Interviewer: The target is a DUF5675 family protein from Hymenobacter, with this sequence: MTKAELELRRHAPAHGGILGELFLNGTFVCYTLERVGVAIPADVYQVLLNVSPKFRKLMPLLVGPRVPAKWGVRLHCGTKPADSDACVLVGLAQLPAQPKIYKSVEAFERLMGLLIGFEAITLTVR

The starting design is a 64-residue minibinder: MEEELRRMALANLRASFRHNQAARADFEREEGGAPGGRETLDFYDEVLRLFRAEIERKEREARQ

Computed backbone of the complex, before any changes:
Amino acid sequence: MTKAELELRRHAPAHGGILGELFLNGTFVCYTLERVGVAIPADVYQVLLNVSPKFRKLMPLLVGPRVPAKWGVRLHCGTKPADSDACVLVGLAQLPAQPKIYKSVEAFERLMGLLIGFEAITLTVR
Amino acid sequence: MEEELRRMALANLRASFRHNQAARADFEREEGGAPGGRETLDFYDEVLRLFRAEIERKEREARQ
């Protein structure tokens, strides 16, 4: 049995955004970006690889006691805080001053490739 | 999608299937009659069919 333990390490909020780093089983995977005011609470989430009707593809869904599955909060593509409506955006590079992240599609594909074979996936958001 | 499902572990497929079933039921009740609702329900039905087929395939393999 194989578990994936994702950890989101957030930086201090600034300029409407929350930059962070995502780790899988202790190994750095990518940078993240969330929007101030709507970001999900620090908590432990179940992560389901299920289908988004909006994006018509398999994506990580975040489910927690304060974030129900029907809200559709996911790890997905985007580059700036306004692209997030509670979702955690992923990227391979960052520009802290904006804030912005880059290579979001590449980061998403890398993340999916790393997660797809695990039996259970959790995300701890700090 | 079919390629990705083949790579998923059975436990994750089962959990995702249950969530997609629940999501379809919620969508049908809340938005099924709106413009585009039928297309979205048809999409859910196809997704559920693909998940079910892969789950059954993996369950069969596990019995061998």

Where do they meet?

Designer: All structures and binding outcomes here are computed predictions, with nothing measured in an experiment. The site centres on the target's stretch from Leu48 to Leu58, mostly strand, together with Ile116 on a helix and Glu119 in a loop.

Near the binder's start, Met1 rests on target Val51 and Lys57, while Glu4, Arg7 and Met8 cover target Leu58 and Ile116, and Ala9 meets target Glu119. From the second helix, Ser16 and His19 lie along target Leu48 to Asn50. From the third, Phe43, Tyr44 and Val47 gather around target Val51 and Pro53.

Interviewer: The first swap is D26E. Binder Asp26, in the second helix, only grazes target Lys70. What happens?

Designer: It is predicted to be harmless, with no gain, so the starting design remains the incumbent, the best so far. Glutamate keeps the charge and, despite its longer reach, makes the same faint contact.

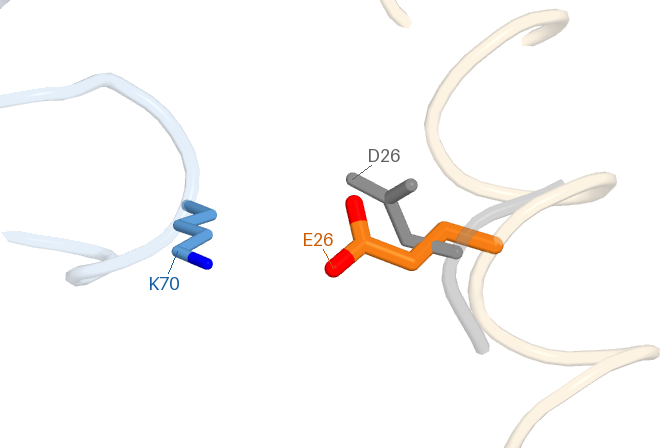
D26E is shown near target Lys70, with the old side chain gray, the new one orange and target residues blue. These views use one predicted model apiece and draw its polar contacts as dashes; only those that persist from model to model count as bonds in the text.

Interviewer: What about R7F? Binder Arg7, in the first helix, lies against target Ile116.

Designer: This too is predicted to be harmless, and the incumbent stands. Phe7 also rests on Ile116, so a ring and arginine's hydrocarbon stem probably offer similar cover.

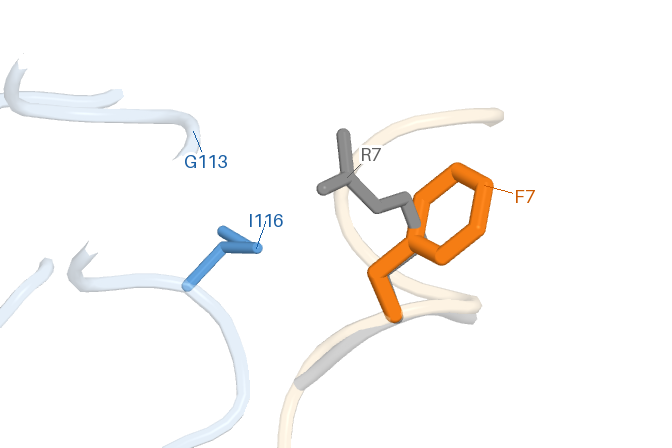
R7F is shown with target Gly113 and Ile116.

Interviewer: The next design combines A9E, N12D, V47L and F51L. Binder Ala9 sits in a loop against target Glu119, and Asn12, in the second helix, skims target Leu49, Phe118, Glu119 and Ile121. In the third helix, Val47 contacts target Val51, while Phe51 brushes target Leu49, Val51 and Leu58.

Designer: The combination is predicted to be very harmful and is dropped. The binder can no longer be placed reliably. New acids near target Glu119 might be repelled, but no single swap can be blamed.

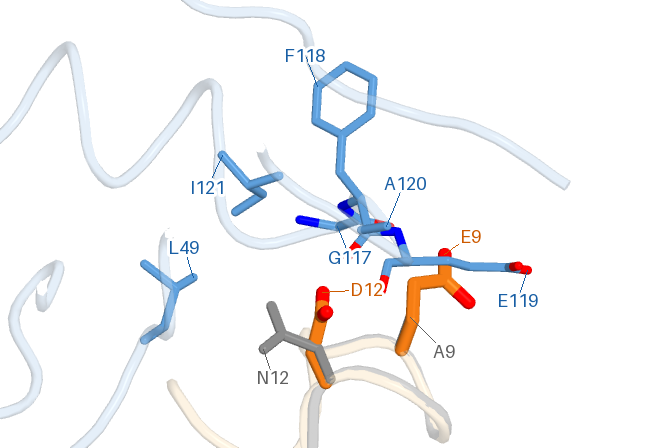
N12D and A9E are laid onto the earlier design's pose, near target Leu49 and Gly117 to Ile121.

Interviewer: And S16F? Binder Ser16 hydrogen-bonds to the backbone of target Leu49 and touches Asn50.

Designer: That is predicted to be very harmful, so serine stays. Phe16 lies on target Leu48 and Leu49, and the contact with target Glu119 passes from binder Ala9 to Asn12. The ring cannot replace the hydroxyl's hydrogen bond, and its bulk probably shifts the helix.

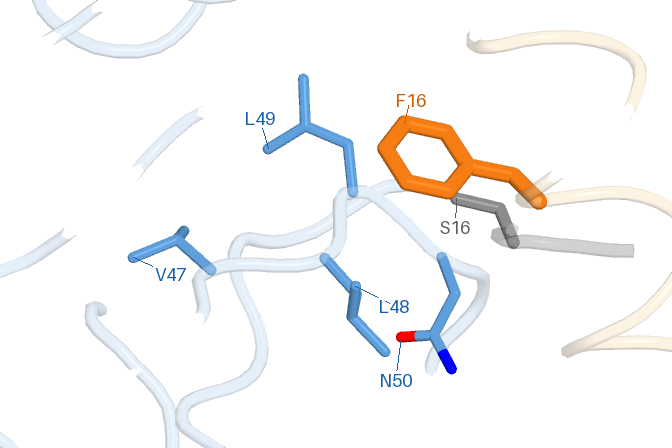
S16F is shown with target Val47, Leu48, Leu49 and Asn50.

Interviewer: A turn further along that helix, Asn20 makes only faint contact with target Asn50 and Val51. How does N20D fare?

Designer: It is predicted to be helpful, and this design becomes the incumbent. Asp20 settles against target Asn50 and hydrogen-bonds to it. A carboxylate is a strong acceptor, which likely suits the amide of Asn50 without demanding more room.

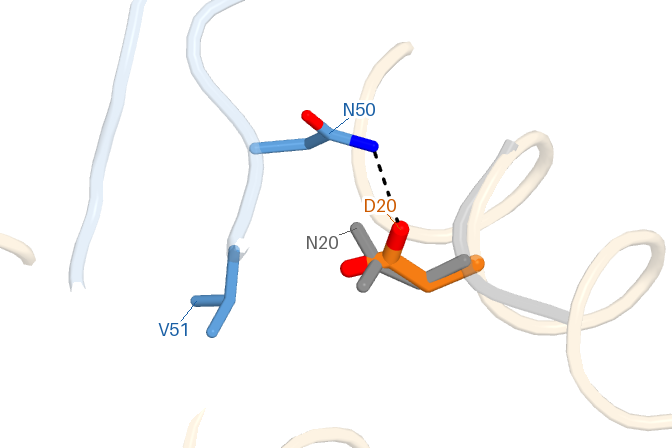
N20D is shown with target Asn50 and Val51.

Interviewer: What of S16N, replacing the serine that bonds to the target's Leu49 backbone and touches Asn50?

Designer: The swap is predicted to be harmful and is not kept. Asn16 preserves both interactions and adds packing against Leu49. Elsewhere, binder Phe51 gains target Leu58, but binder Met1, Met8 and Asp20 lose their packing against Val51, Leu58 and Asn50, respectively. Apparently the hydrogen bond has to come from a small side chain.

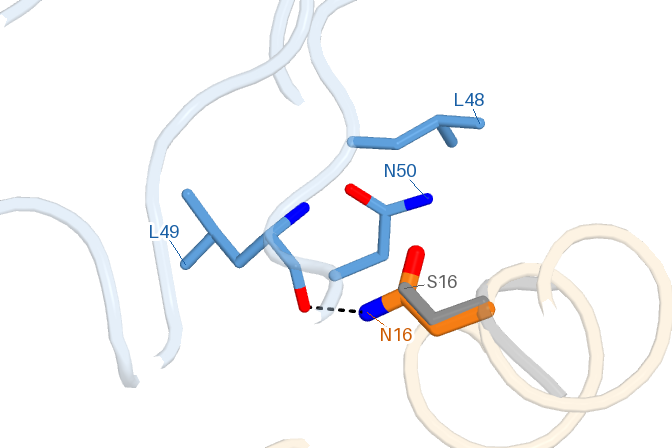
S16N is shown with target Leu48, Leu49 and Asn50.

Interviewer: In the incumbent, binder Asn12 hydrogen-bonds to the backbone of target Phe118. What does N12S do?

Designer: It is predicted to be helpful, and joins N20D in the incumbent. Ser12 makes a backbone-to-backbone hydrogen bond with target Glu119. Binder Ala11 now reaches Glu119 too, and Phe43 reaches target Ser52, though Ser16 eases off target Asn50. Since the new bond uses the main chain, serine may help mainly by being small enough to allow a close approach.

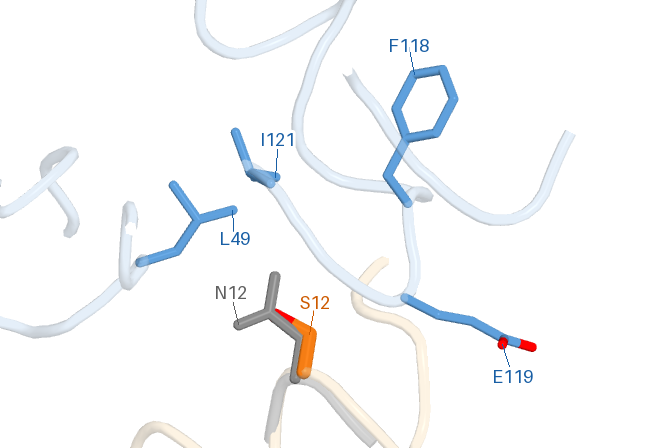
N12S is shown with target Leu49, Phe118, Glu119 and Ile121.

Interviewer: Now A9L, at the binder's loop alanine beside target Glu119.

Designer: Leucine is predicted to be very harmful there, and the incumbent keeps alanine. No dependable bound arrangement emerges, so there are no new contacts to read. The loop may lie too close to the target to fit a bulky side chain, which would also be consistent with the earlier design containing A9E.

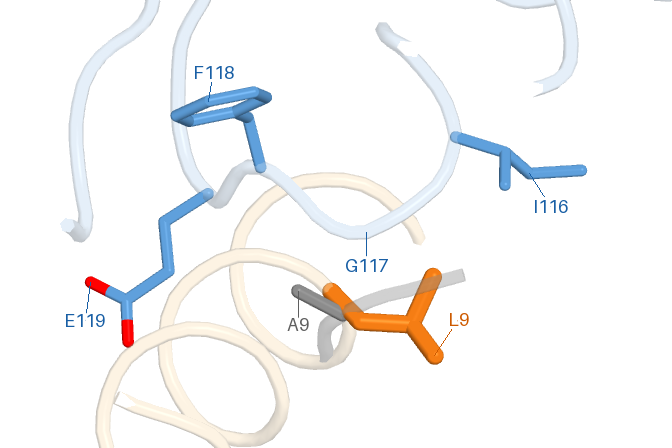
A9L is laid onto the earlier design's pose, near target Ile116 to Glu119.

Interviewer: Binder Ala15, in the second helix, scarcely reaches target Leu48. What about A15R?

Designer: It is predicted to be harmless, but does not displace the incumbent. Arg15 lies along Leu48 and hydrogen-bonds to the backbone of target Glu119, while binder Ser12 loses its bond to that residue. Gain and loss may cancel.

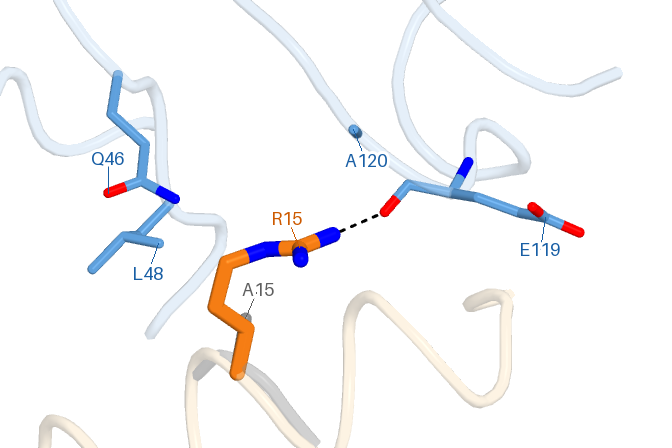
A15R is shown with target Gln46, Leu48, Glu119 and Ala120.

Interviewer: Take A9V, A15L, F43R and Y44R together. Binder Ala9 touches target Glu119, and Ala15 grazes target Leu48. Binder Phe43 covers target Val51, Ser52, Pro53 and Arg56, with Tyr44 now just brushing Pro53.

Designer: This design is predicted to be very harmful and is set aside. Its position on the target is uncertain. It enlarges residue 9 and puts positive charges in place of aromatic rings near target Arg56. Either could hurt, but the effects cannot be separated.

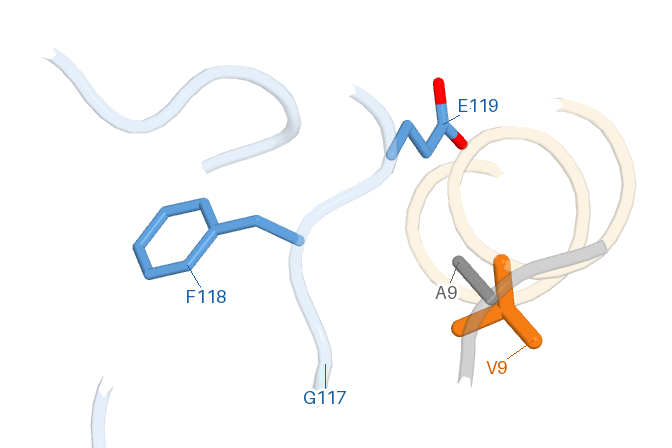
A9V is laid onto the earlier design's pose, near target Gly117, Phe118 and Glu119.

Interviewer: Met8, in the binder's loop, currently nestles against target Leu49, Leu58 and Ile116. How does M8I compare?

Designer: It is predicted to be harmful, so methionine remains. Ile8 holds on to Leu58 and Ile116 but loses Leu49. Isoleucine is shorter and branches next to the backbone, so it probably fits this hydrophobic patch less well.

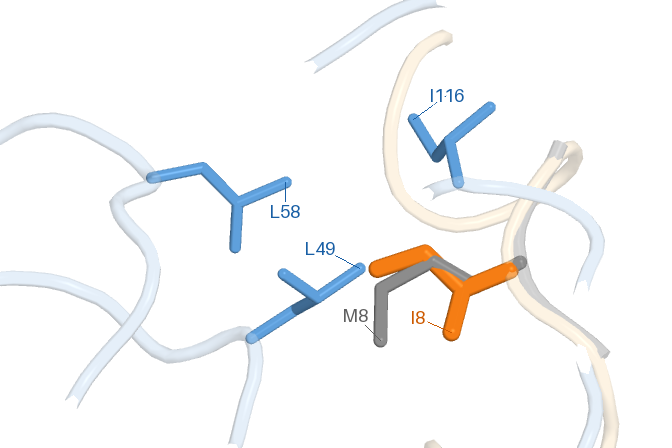
M8I is shown with target Leu49, Leu58 and Ile116.

Interviewer: And E4D, where Glu4 in the binder's first helix leans on target Leu58?

Designer: The shorter acid is predicted to be harmless, leaving the incumbent unchanged. Asp4 only skims target Leu58 and Ile116, which suggests that glutamate's contact contributes little.

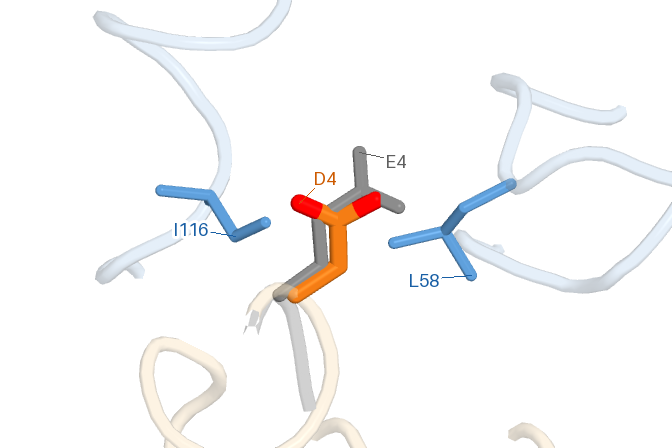
E4D is shown with target Leu58 and Ile116.

Interviewer: Binder Ser12 has that main-chain bond with target Glu119. What happens with S12V?

Designer: Valine is predicted to be harmful, and serine is retained. Val12 presses against target Leu49 and Glu119 without the bond. Binder Ser16 regains target Asn50 and binder His19 hydrogen-bonds to it, but the Ala11 and Phe43 contacts that came with N12S disappear. Valine, like asparagine, may be too large for the closest fit.

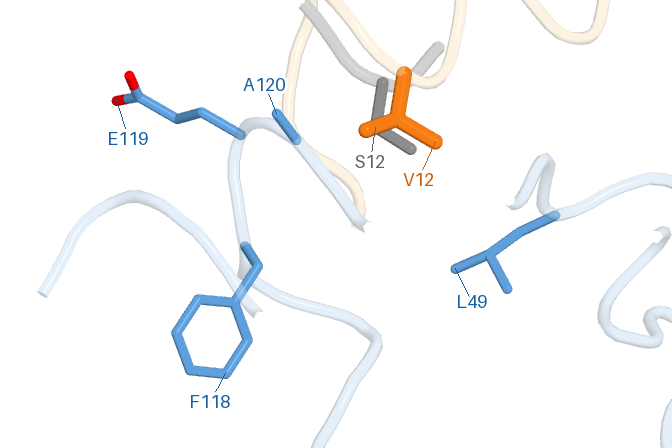
S12V is shown with target Leu49, Phe118, Glu119 and Ala120.

Interviewer: How about R7M, back at the binder arginine on target Ile116?

Designer: It is predicted to be harmless, and the incumbent keeps arginine. Met7 covers Ile116 as well. Arginine, phenylalanine and methionine fare alike, so the charge seems dispensable here.

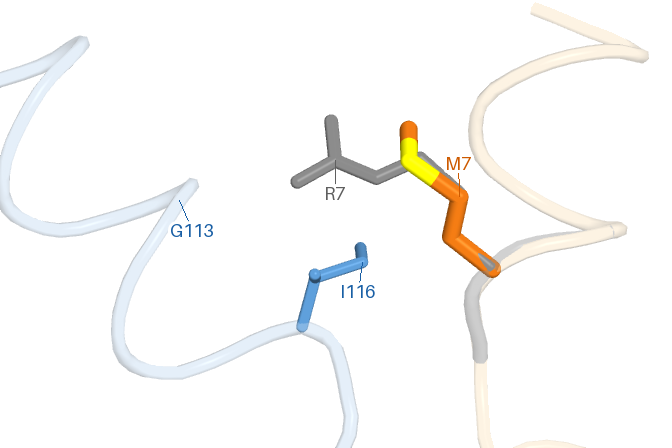
R7M is shown with target Gly113 and Ile116.

Interviewer: What does M8F do to the binder's contact with target Leu49, Leu58 and Ile116?

Designer: This swap is predicted to be harmless, though it is not carried forward. Phe8 spans the same patch, supporting the idea that isoleucine lacks the reach or shape. Binder Met1 gains target Leu58, Ser16 regains target Asn50, and Asp20 bonds to the target's Val51 backbone. Perhaps offsetting this, Ser12 loses its bond to target Glu119 and Phe43 leaves target Ser52.

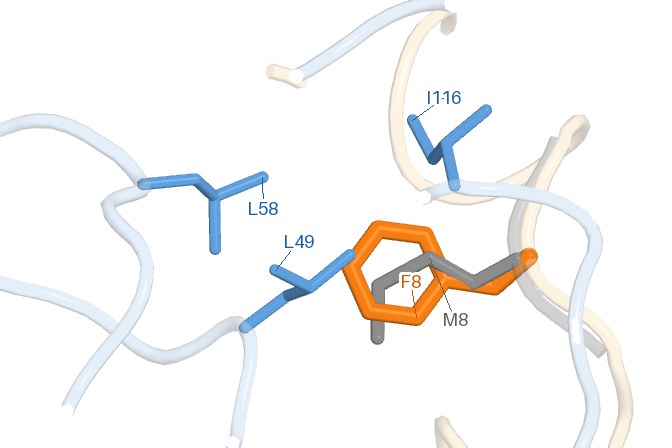
M8F is shown with target Leu49, Leu58 and Ile116.

Interviewer: Another design combines A9S, A11R, A15R and V47A. Binder Ala9 and Ala11 touch target Glu119, Ala15 grazes target Leu48, and Val47 rests on target Val51.

Designer: Together they are predicted to be helpful, and all enter the incumbent. Ser9 keeps the Glu119 contact, Arg11 largely gives it up, and Ala47 still meets Val51. Arg15 lies along Leu48 and bonds to the Glu119 backbone.

Elsewhere, binder Arg7 and Asp20 gain hydrogen bonds to the backbones of target Gly113 and Val51, respectively, and Ser16 returns to target Asn50. Binder Met8 loses target Leu58, and Ser12 loses its main-chain bond. The added hydrogen bonds may explain the gain, but no swap can take individual credit, and A15R alone brings no improvement.

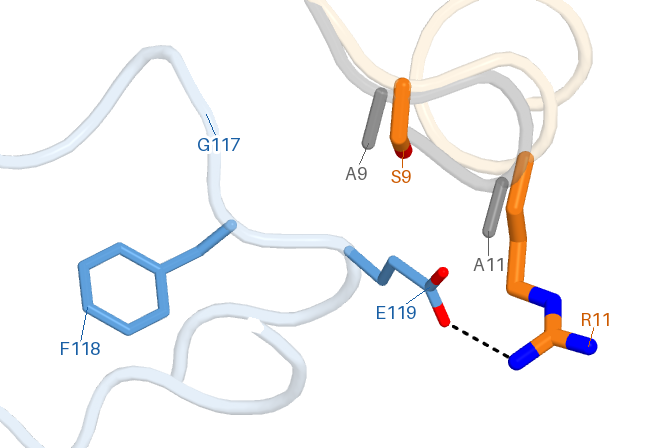
A9S and A11R are shown with target Gly117, Phe118 and Glu119.

Interviewer: Which design is best overall?

Designer: That one, carrying A9S, A11R, N12S, A15R, N20D and V47A. It is predicted to be far better than the start, with a confidently modelled interface: MEEELRRMSLRSLRRSFRHDQAARADFEREEGGAPGGRETLDFYDEALRLFRAEIERKEREARQ

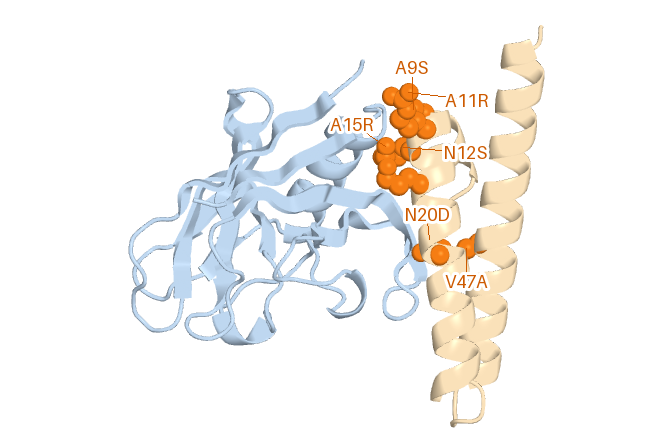
The whole final complex is shown with the target pale blue, the binder pale orange and side chains that differ from the start as orange spheres.

Interviewer: So what does this target want from a binder?

Designer: The predictions favor short polar side chains along the target's Leu49 to Val51 strand: serine at binder position 16 and aspartate at 20. Beside target Glu119, they favor small residues, with serine at 12 and alanine or serine at 9. Arginine at 15 can bridge target Leu48 and the Glu119 backbone, though it shows no benefit alone.

At binder position 8, methionine or phenylalanine suits the hydrophobic patch better than isoleucine, although Met8 retains only target Ile116 in the best design. That design also keeps His19 on target Leu48, and Phe43 and Tyr44 over target Val51 and Pro53, but none of these is swapped on its own. Binder positions 4, 7 and 26 tolerate the alternatives tried.

The predictions argue against enlarging serine at 12 or 16 and against bulk at 9. More tentatively, they discourage replacing the aromatic rings at 43 and 44 with arginine.